Designing a minibinder against the deacetylase BshB1

A tyrosine on one of the target's helices stood out at this site, touched at the start by a helix and by strands of the binder. The target was the bacillithiol biosynthesis deacetylase BshB1 from Fodinibius sp., possibly a single domain of it, and the binder had 80 residues. Every structure and binding effect described here was computed, not measured.

Target sequence: ADTDIRNNRDNQLRIIQKIREYQPYICLVGAPSDRHPDHGQGTRLALDALFYSGLPKIKTIDEHDRPQQRWRPSHILHYMQDRPFEPDLVFDITETFDTKIEAILAFETQFNAEASEDEPETYISNTQFFKGIEARARHYGHLIGTTYGEPFKYYNGPLPMQSFETFFETNPFR

Starting binder sequence: MSIVFSFILVKEKLAESSDEPGLEPVNLKDPDDGEPRRILLFGSASDLLSILSVFFSPDFSKIEIDESVSLKLDDDDDDE

Computed backbone of the complex, before any changes:
């Protein structure tokens, strides 16, 4: 398909309106780069909108024609997509990995039920697909000394830490 | 063609106060203590599924999903 998103002023302003409406503390955006140039445009559009949302000279109004206040989230993180990146954060998801798999399977089953009345072939394809998901989670879990991990990249600078001792209380397994 | 962005708004539940009279609960000192902290996801439904395990972790047991909104954007070729 053609480019799905244009990074233009109109699209930026529509996203800025939502950022200022919801005033998120954390924003999650797609990976910083992708093999396909069009996949990266959504992330770039989001990041540009996030930057401009924090500027008071960028004027926006809500659905009731009231001026919106500028907003800058405290944290912006990239989640991993198709292309791996060097993570800044890895969360231990060992206790929730099975829940992730169940949610994906439920989504895929709903999707396939509308496309096919017969389900047996889906299980073979899903098995190989889920093995890939597990392999990635195992890789990042290994990096932090746990079974499964979910990687993120931090966008907006170094993380502030309150104390040296508090940092070691939350260190990953070794 | 339109692009759909999904918003997932989650809020941090307030810390439970002590049931005993006269005890001050450990509260967030931020003026937003009574307001939910929101997480906004820019991406598709499949992107949400890929990171769902973070939201179900014990570290996130104090949050709940507040709202989910999809935004369609125009594919405008005229802009620079």

That tyrosine was Y22. Beside it, binder residues 38 to 42 paired backbone to backbone with the target strand containing I26 and L28, while the binder's second helix lay against the target's Y79, F91, K100 and F107. Each design was compared with its parent, the best design up to that point.

With L41I+S53Q+F56N, computed binding held level. The binder's I41 kept the target's L28 but lost Y79, Q53 traded a hydrogen bond to the target's T96 for one to K100, and N56 only grazed the surface. The pose shifted and binder D66 formed a salt bridge with target K18, perhaps offsetting the lost packing. The parent stayed.

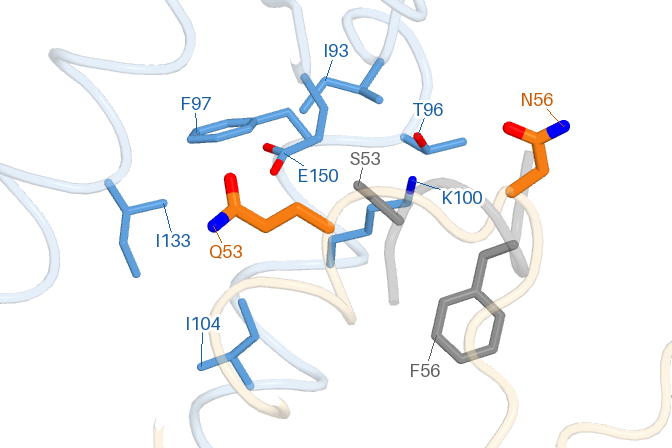
S53Q and F56N near target T96 and K100, with old side chains gray, new ones orange and target residues blue. In every panel, a dashed line is a polar contact in that particular model; the discussion ignores those that don't recur across predictions.

F42I sent computed binding up. The phenylalanine had touched the target's I15, I19, C27, V29 and A46. Isoleucine kept only C27 of these, along with the backbone hydrogen bonds to L28 and Y79. Lost packing hardly explains a gain, but β-branched residues favor strands, so isoleucine may have suited the pairing better. This became the parent.

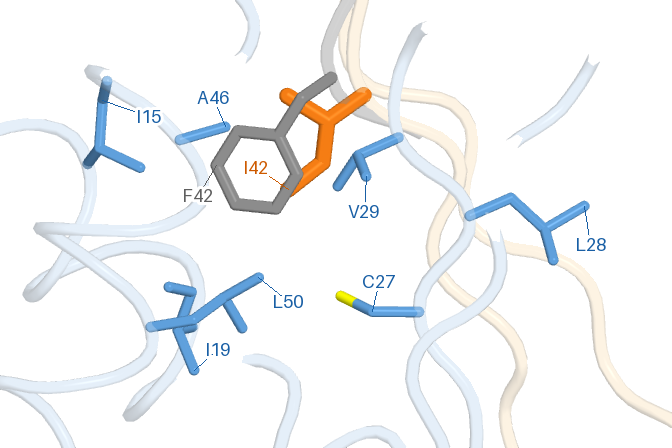
F42I among target I15, I19, C27, L28, V29 and A46.

P58S made no real difference to computed binding and was not kept. This loop proline had only brushed the target's E95, and serine found no lasting partner, so little seemed to be at stake.

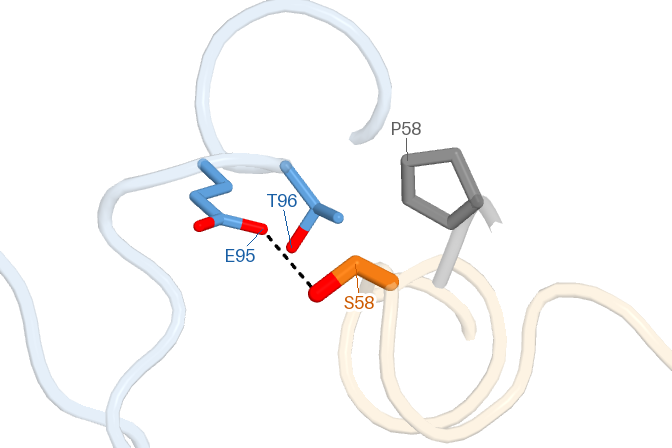
P58S beside target E95 and T96.

Computed binding went down with I3A+L9S+E12D, which was dropped. In the binder's first helix, A3 lost the isoleucine's contact with target R6, S9 still touched target Y22, and position 12 stayed clear of the interface. Reduced hydrophobic surface or a less stable helix could be responsible, since serine and aspartate are poor helix formers.

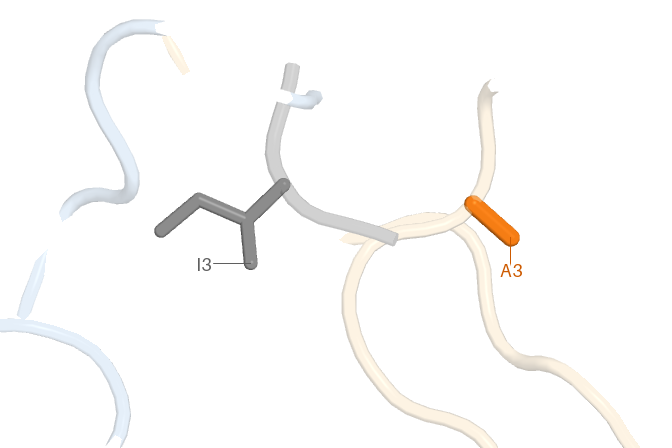
I3A, with the old binder laid onto the new pose and no target residue close enough to draw.

F5Q+F7W+D74T also lowered computed binding. The binder's F5 had covered the target's I15, G42 and L45, whereas polar Q5 made no stable contact. W7 kept I15 but exchanged K18 for G42, and T74 lost a hydrogen bond to the target's N11. The pose moved as well, so no single cause could be assigned, and the parent stood.

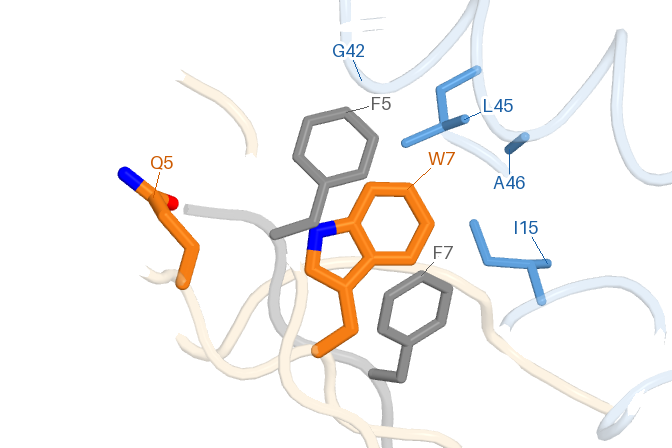
F7W and F5Q near target I15, G42 and L45, with the old binder laid onto the new pose.

For P25F+S46K+D75N, computed binding rose. Where proline had made no steady contact, the binder's F25 lay against the target's I15 and K18, while binder F5 left that region. K46 still touched the target's F107 and added a salt bridge to E108, a natural fit for lysine's hydrocarbon stem and charged tip. N75 met the target's D4, where aspartate would have brought a like charge. Any of these could have helped, and all were carried forward.

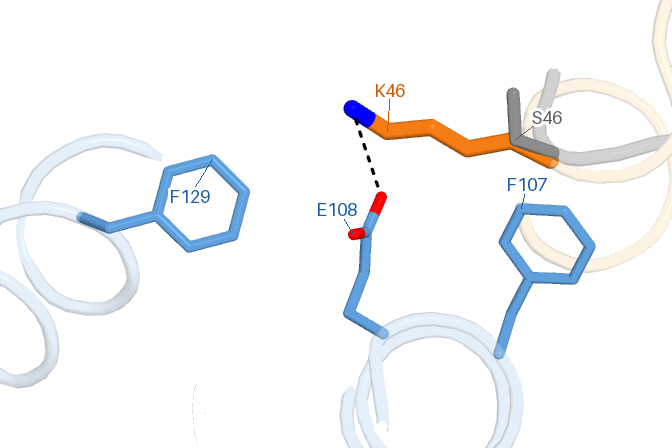
S46K beside target F107, E108 and F129.

P21R+L23I+S50T brought computed binding down and was discarded. The binder's R21 reached the target's T3, but I23 lost the leucine's packing on target I5. T50 remained hydrogen bonded to target K100, now through backbone, and no longer touched I104. The lost packing may have outweighed the new contact.

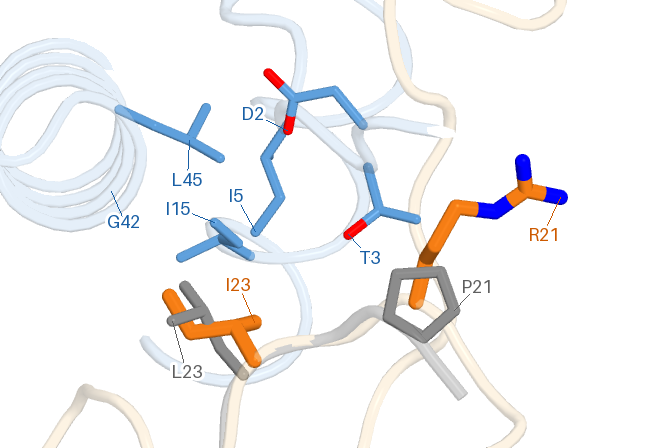
L23I and P21R near target T3, I5, G42 and L45.

With L73I alone, computed binding fell. Leucine in this binder loop had rested on the target's I5, N11 and R14, and isoleucine exchanged R14 for L45. Next door, binder D74 lost its backbone pairing with target R6. The two side chains are the same size, so branching nearer the backbone probably disturbed the loop's fit. Leucine was retained.

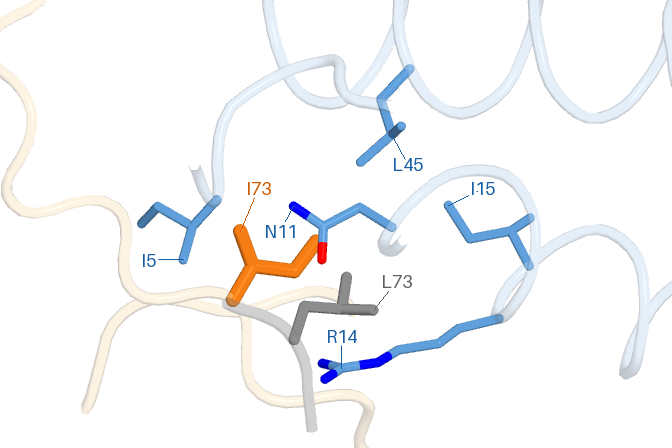
L73I among target I5, N11, R14 and L45.

A15L+S53T raised computed binding. Alanine had made no lasting contact, but the binder's L15 packed against the target's F107 and Q110, with a backbone hydrogen bond to Q110. T53 touched the target's T99 and K100 just as serine had. Leucine covering an aromatic ring seems the likelier contributor, though neither substitution was tested alone. Both entered the parent.

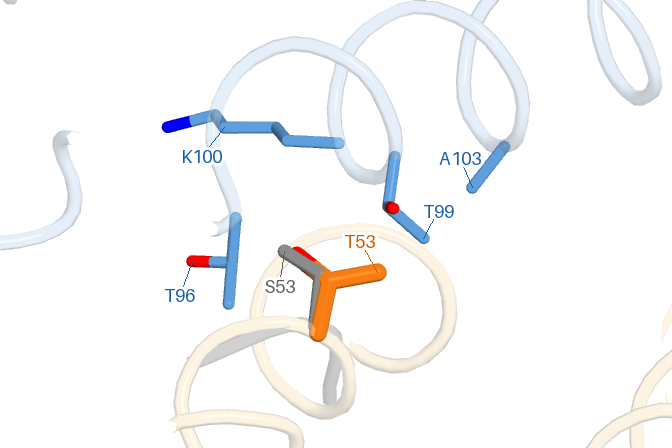
S53T beside target T96, T99, K100 and A103.

Computed binding went down sharply with P21L+L73I, and the parent was kept. The binder's L21 only skimmed the target, while I73 held on to target I5 but lost N11 and R14. Binder L23 and F25 also came away from target I5 and I15, respectively. Isoleucine at 73 had again given up R14, and removing the loop proline may have compounded the disturbance.

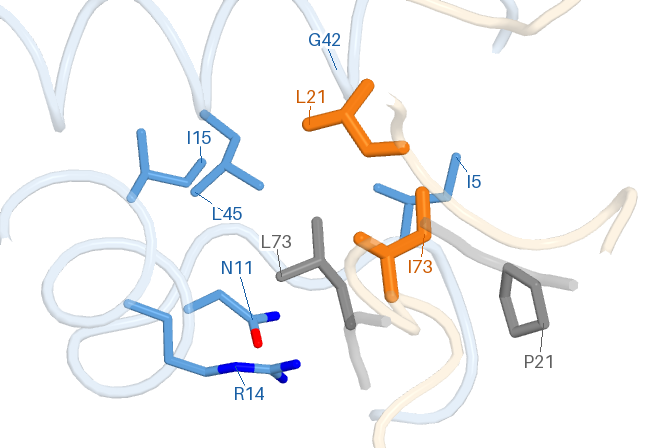
L73I and P21L near target I5, N11, R14, I15 and L45.

S18K left computed binding about the same and was not adopted. The binder's serine had touched the target's F107 and F111, and lysine swapped F111 for Q110. It formed no salt bridge, so the added charge apparently brought little.

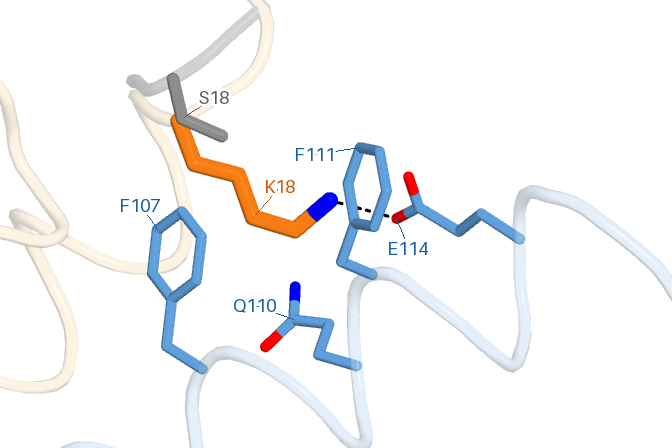
S18K near target F107, Q110, F111 and E114.

With F7Y+S18K+D59S, computed binding again barely moved. The binder's Y7 grazed the target's A103 as phenylalanine had, the new lysine touched only target F107, and S59 gave up a marginal contact with target F91. These positions seemed tolerant at this stage, and the parent stayed.

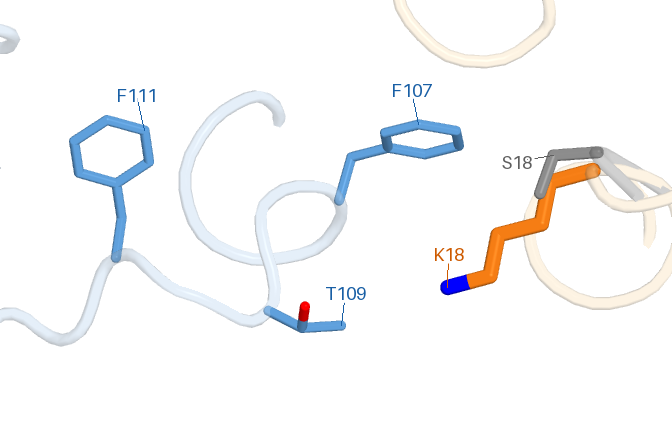
S18K beside target F107, T109 and F111.

V54M had little effect on computed binding and was set aside. Methionine kept the valine's contact with the target's F91 and reached F152 in place of E150. This partly aromatic patch appeared to accept either hydrophobic side chain.

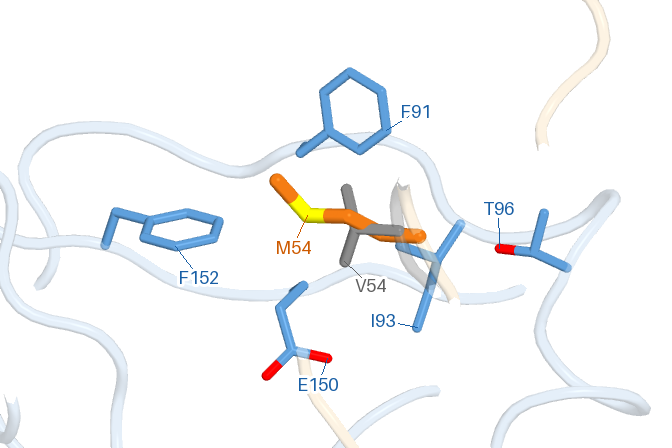
V54M among target F91, I93, E150 and F152.

Computed binding was essentially unchanged by E20G, which was not taken forward. The binder's loop glutamate had no regular partner, and glycine merely brushed the target's A1, consistent with a position outside the working interface.

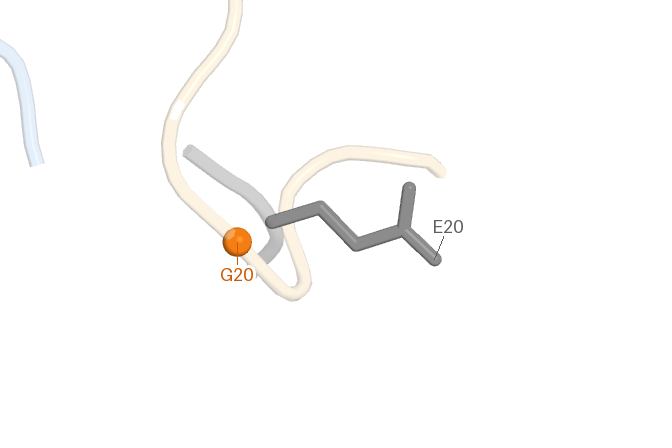
E20G, with no target residue close enough to draw.

E67D likewise kept computed binding level. The shorter binder side chain preserved the hydrogen bond and packing with the target's Y22 and no longer sat close to the like charge of target E21. Any relief of repulsion was apparently too small to matter, and the parent remained.

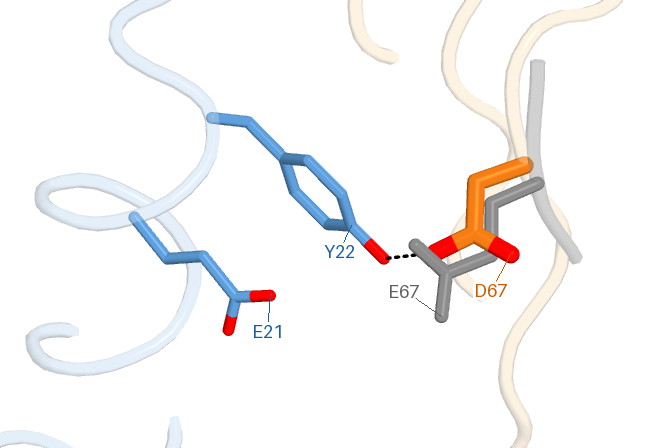
E67D beside target E21 and Y22.

With A45V+F56Y, computed binding dropped steeply, and the pair was rejected. The binder's V45 packed on the target's F107, which alanine had barely reached, while Y56 lost the phenylalanine's contact with target T99. That loss alone is a weak explanation, since N56 had also lost it in a design that held level. Valine may have crowded F107 or weakened the binder's second helix, but the substitutions were not separated.

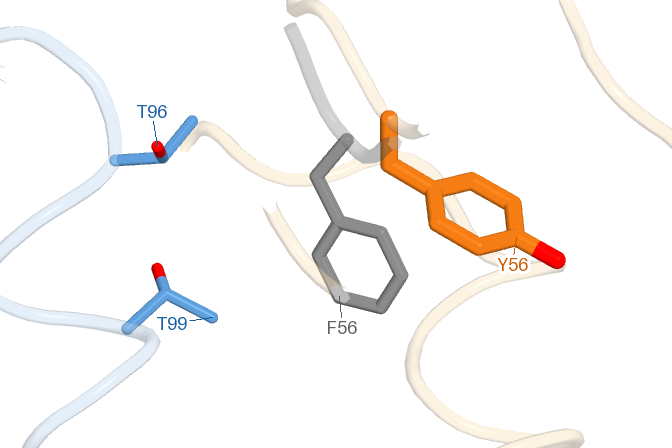
F56Y beside target T96 and T99.

The best design overall was the parent carrying A15L+P25F+F42I+S46K+S53T+D75N. Its computed binding was far above that of the start, and its interface was predicted with confidence.

Final binder sequence: MSIVFSFILVKEKLLESSDEPGLEFVNLKDPDDGEPRRILLIGSAKDLLSILTVFFSPDFSKIEIDESVSLKLDNDDDDE

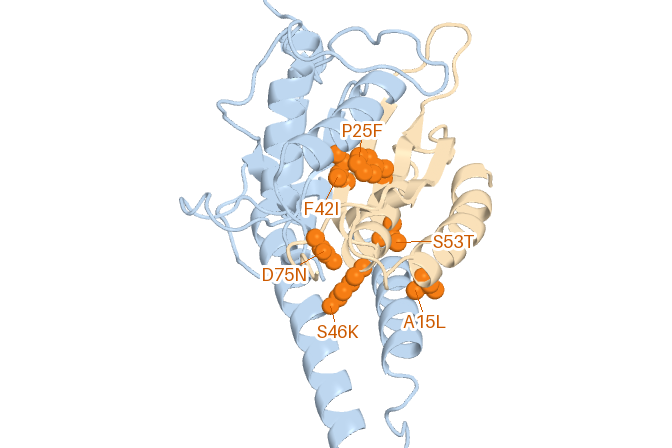
The whole final complex, with the target pale blue, the binder pale orange and side chains that differ from the start as orange spheres.

For this target, the predictions favor a binder strand at positions 38 to 42 paired with the target's Y25, I26 and L28, with hydrophobic side chains from 39 onward and isoleucine over phenylalanine at 42. They favor leucine at 73, against the target's I5, N11 and R14. Other features were favored only in combination: leucine at 15 on target F107, phenylalanine at 25 on target I15 and K18, lysine at 46 near target E108, threonine at 53 and neutral asparagine at 75 beside target D4.

The models also kept binder L49 on target F107, and I51 and V54 on target Y79 and F91, respectively. The target's Y22 was held by binder R38, L40 and an acidic hydrogen-bonding partner at 67, where glutamate and aspartate served about equally. Methionine at 54 and the changes tried at 18, 20 and 58 offered no predicted gain. The clearest single substitution to avoid is L73I. The predictions also argue against A45V+F56Y, and suggest caution in replacing P21 or stripping hydrophobic side chains from the first helix, although those changes were only seen in combinations.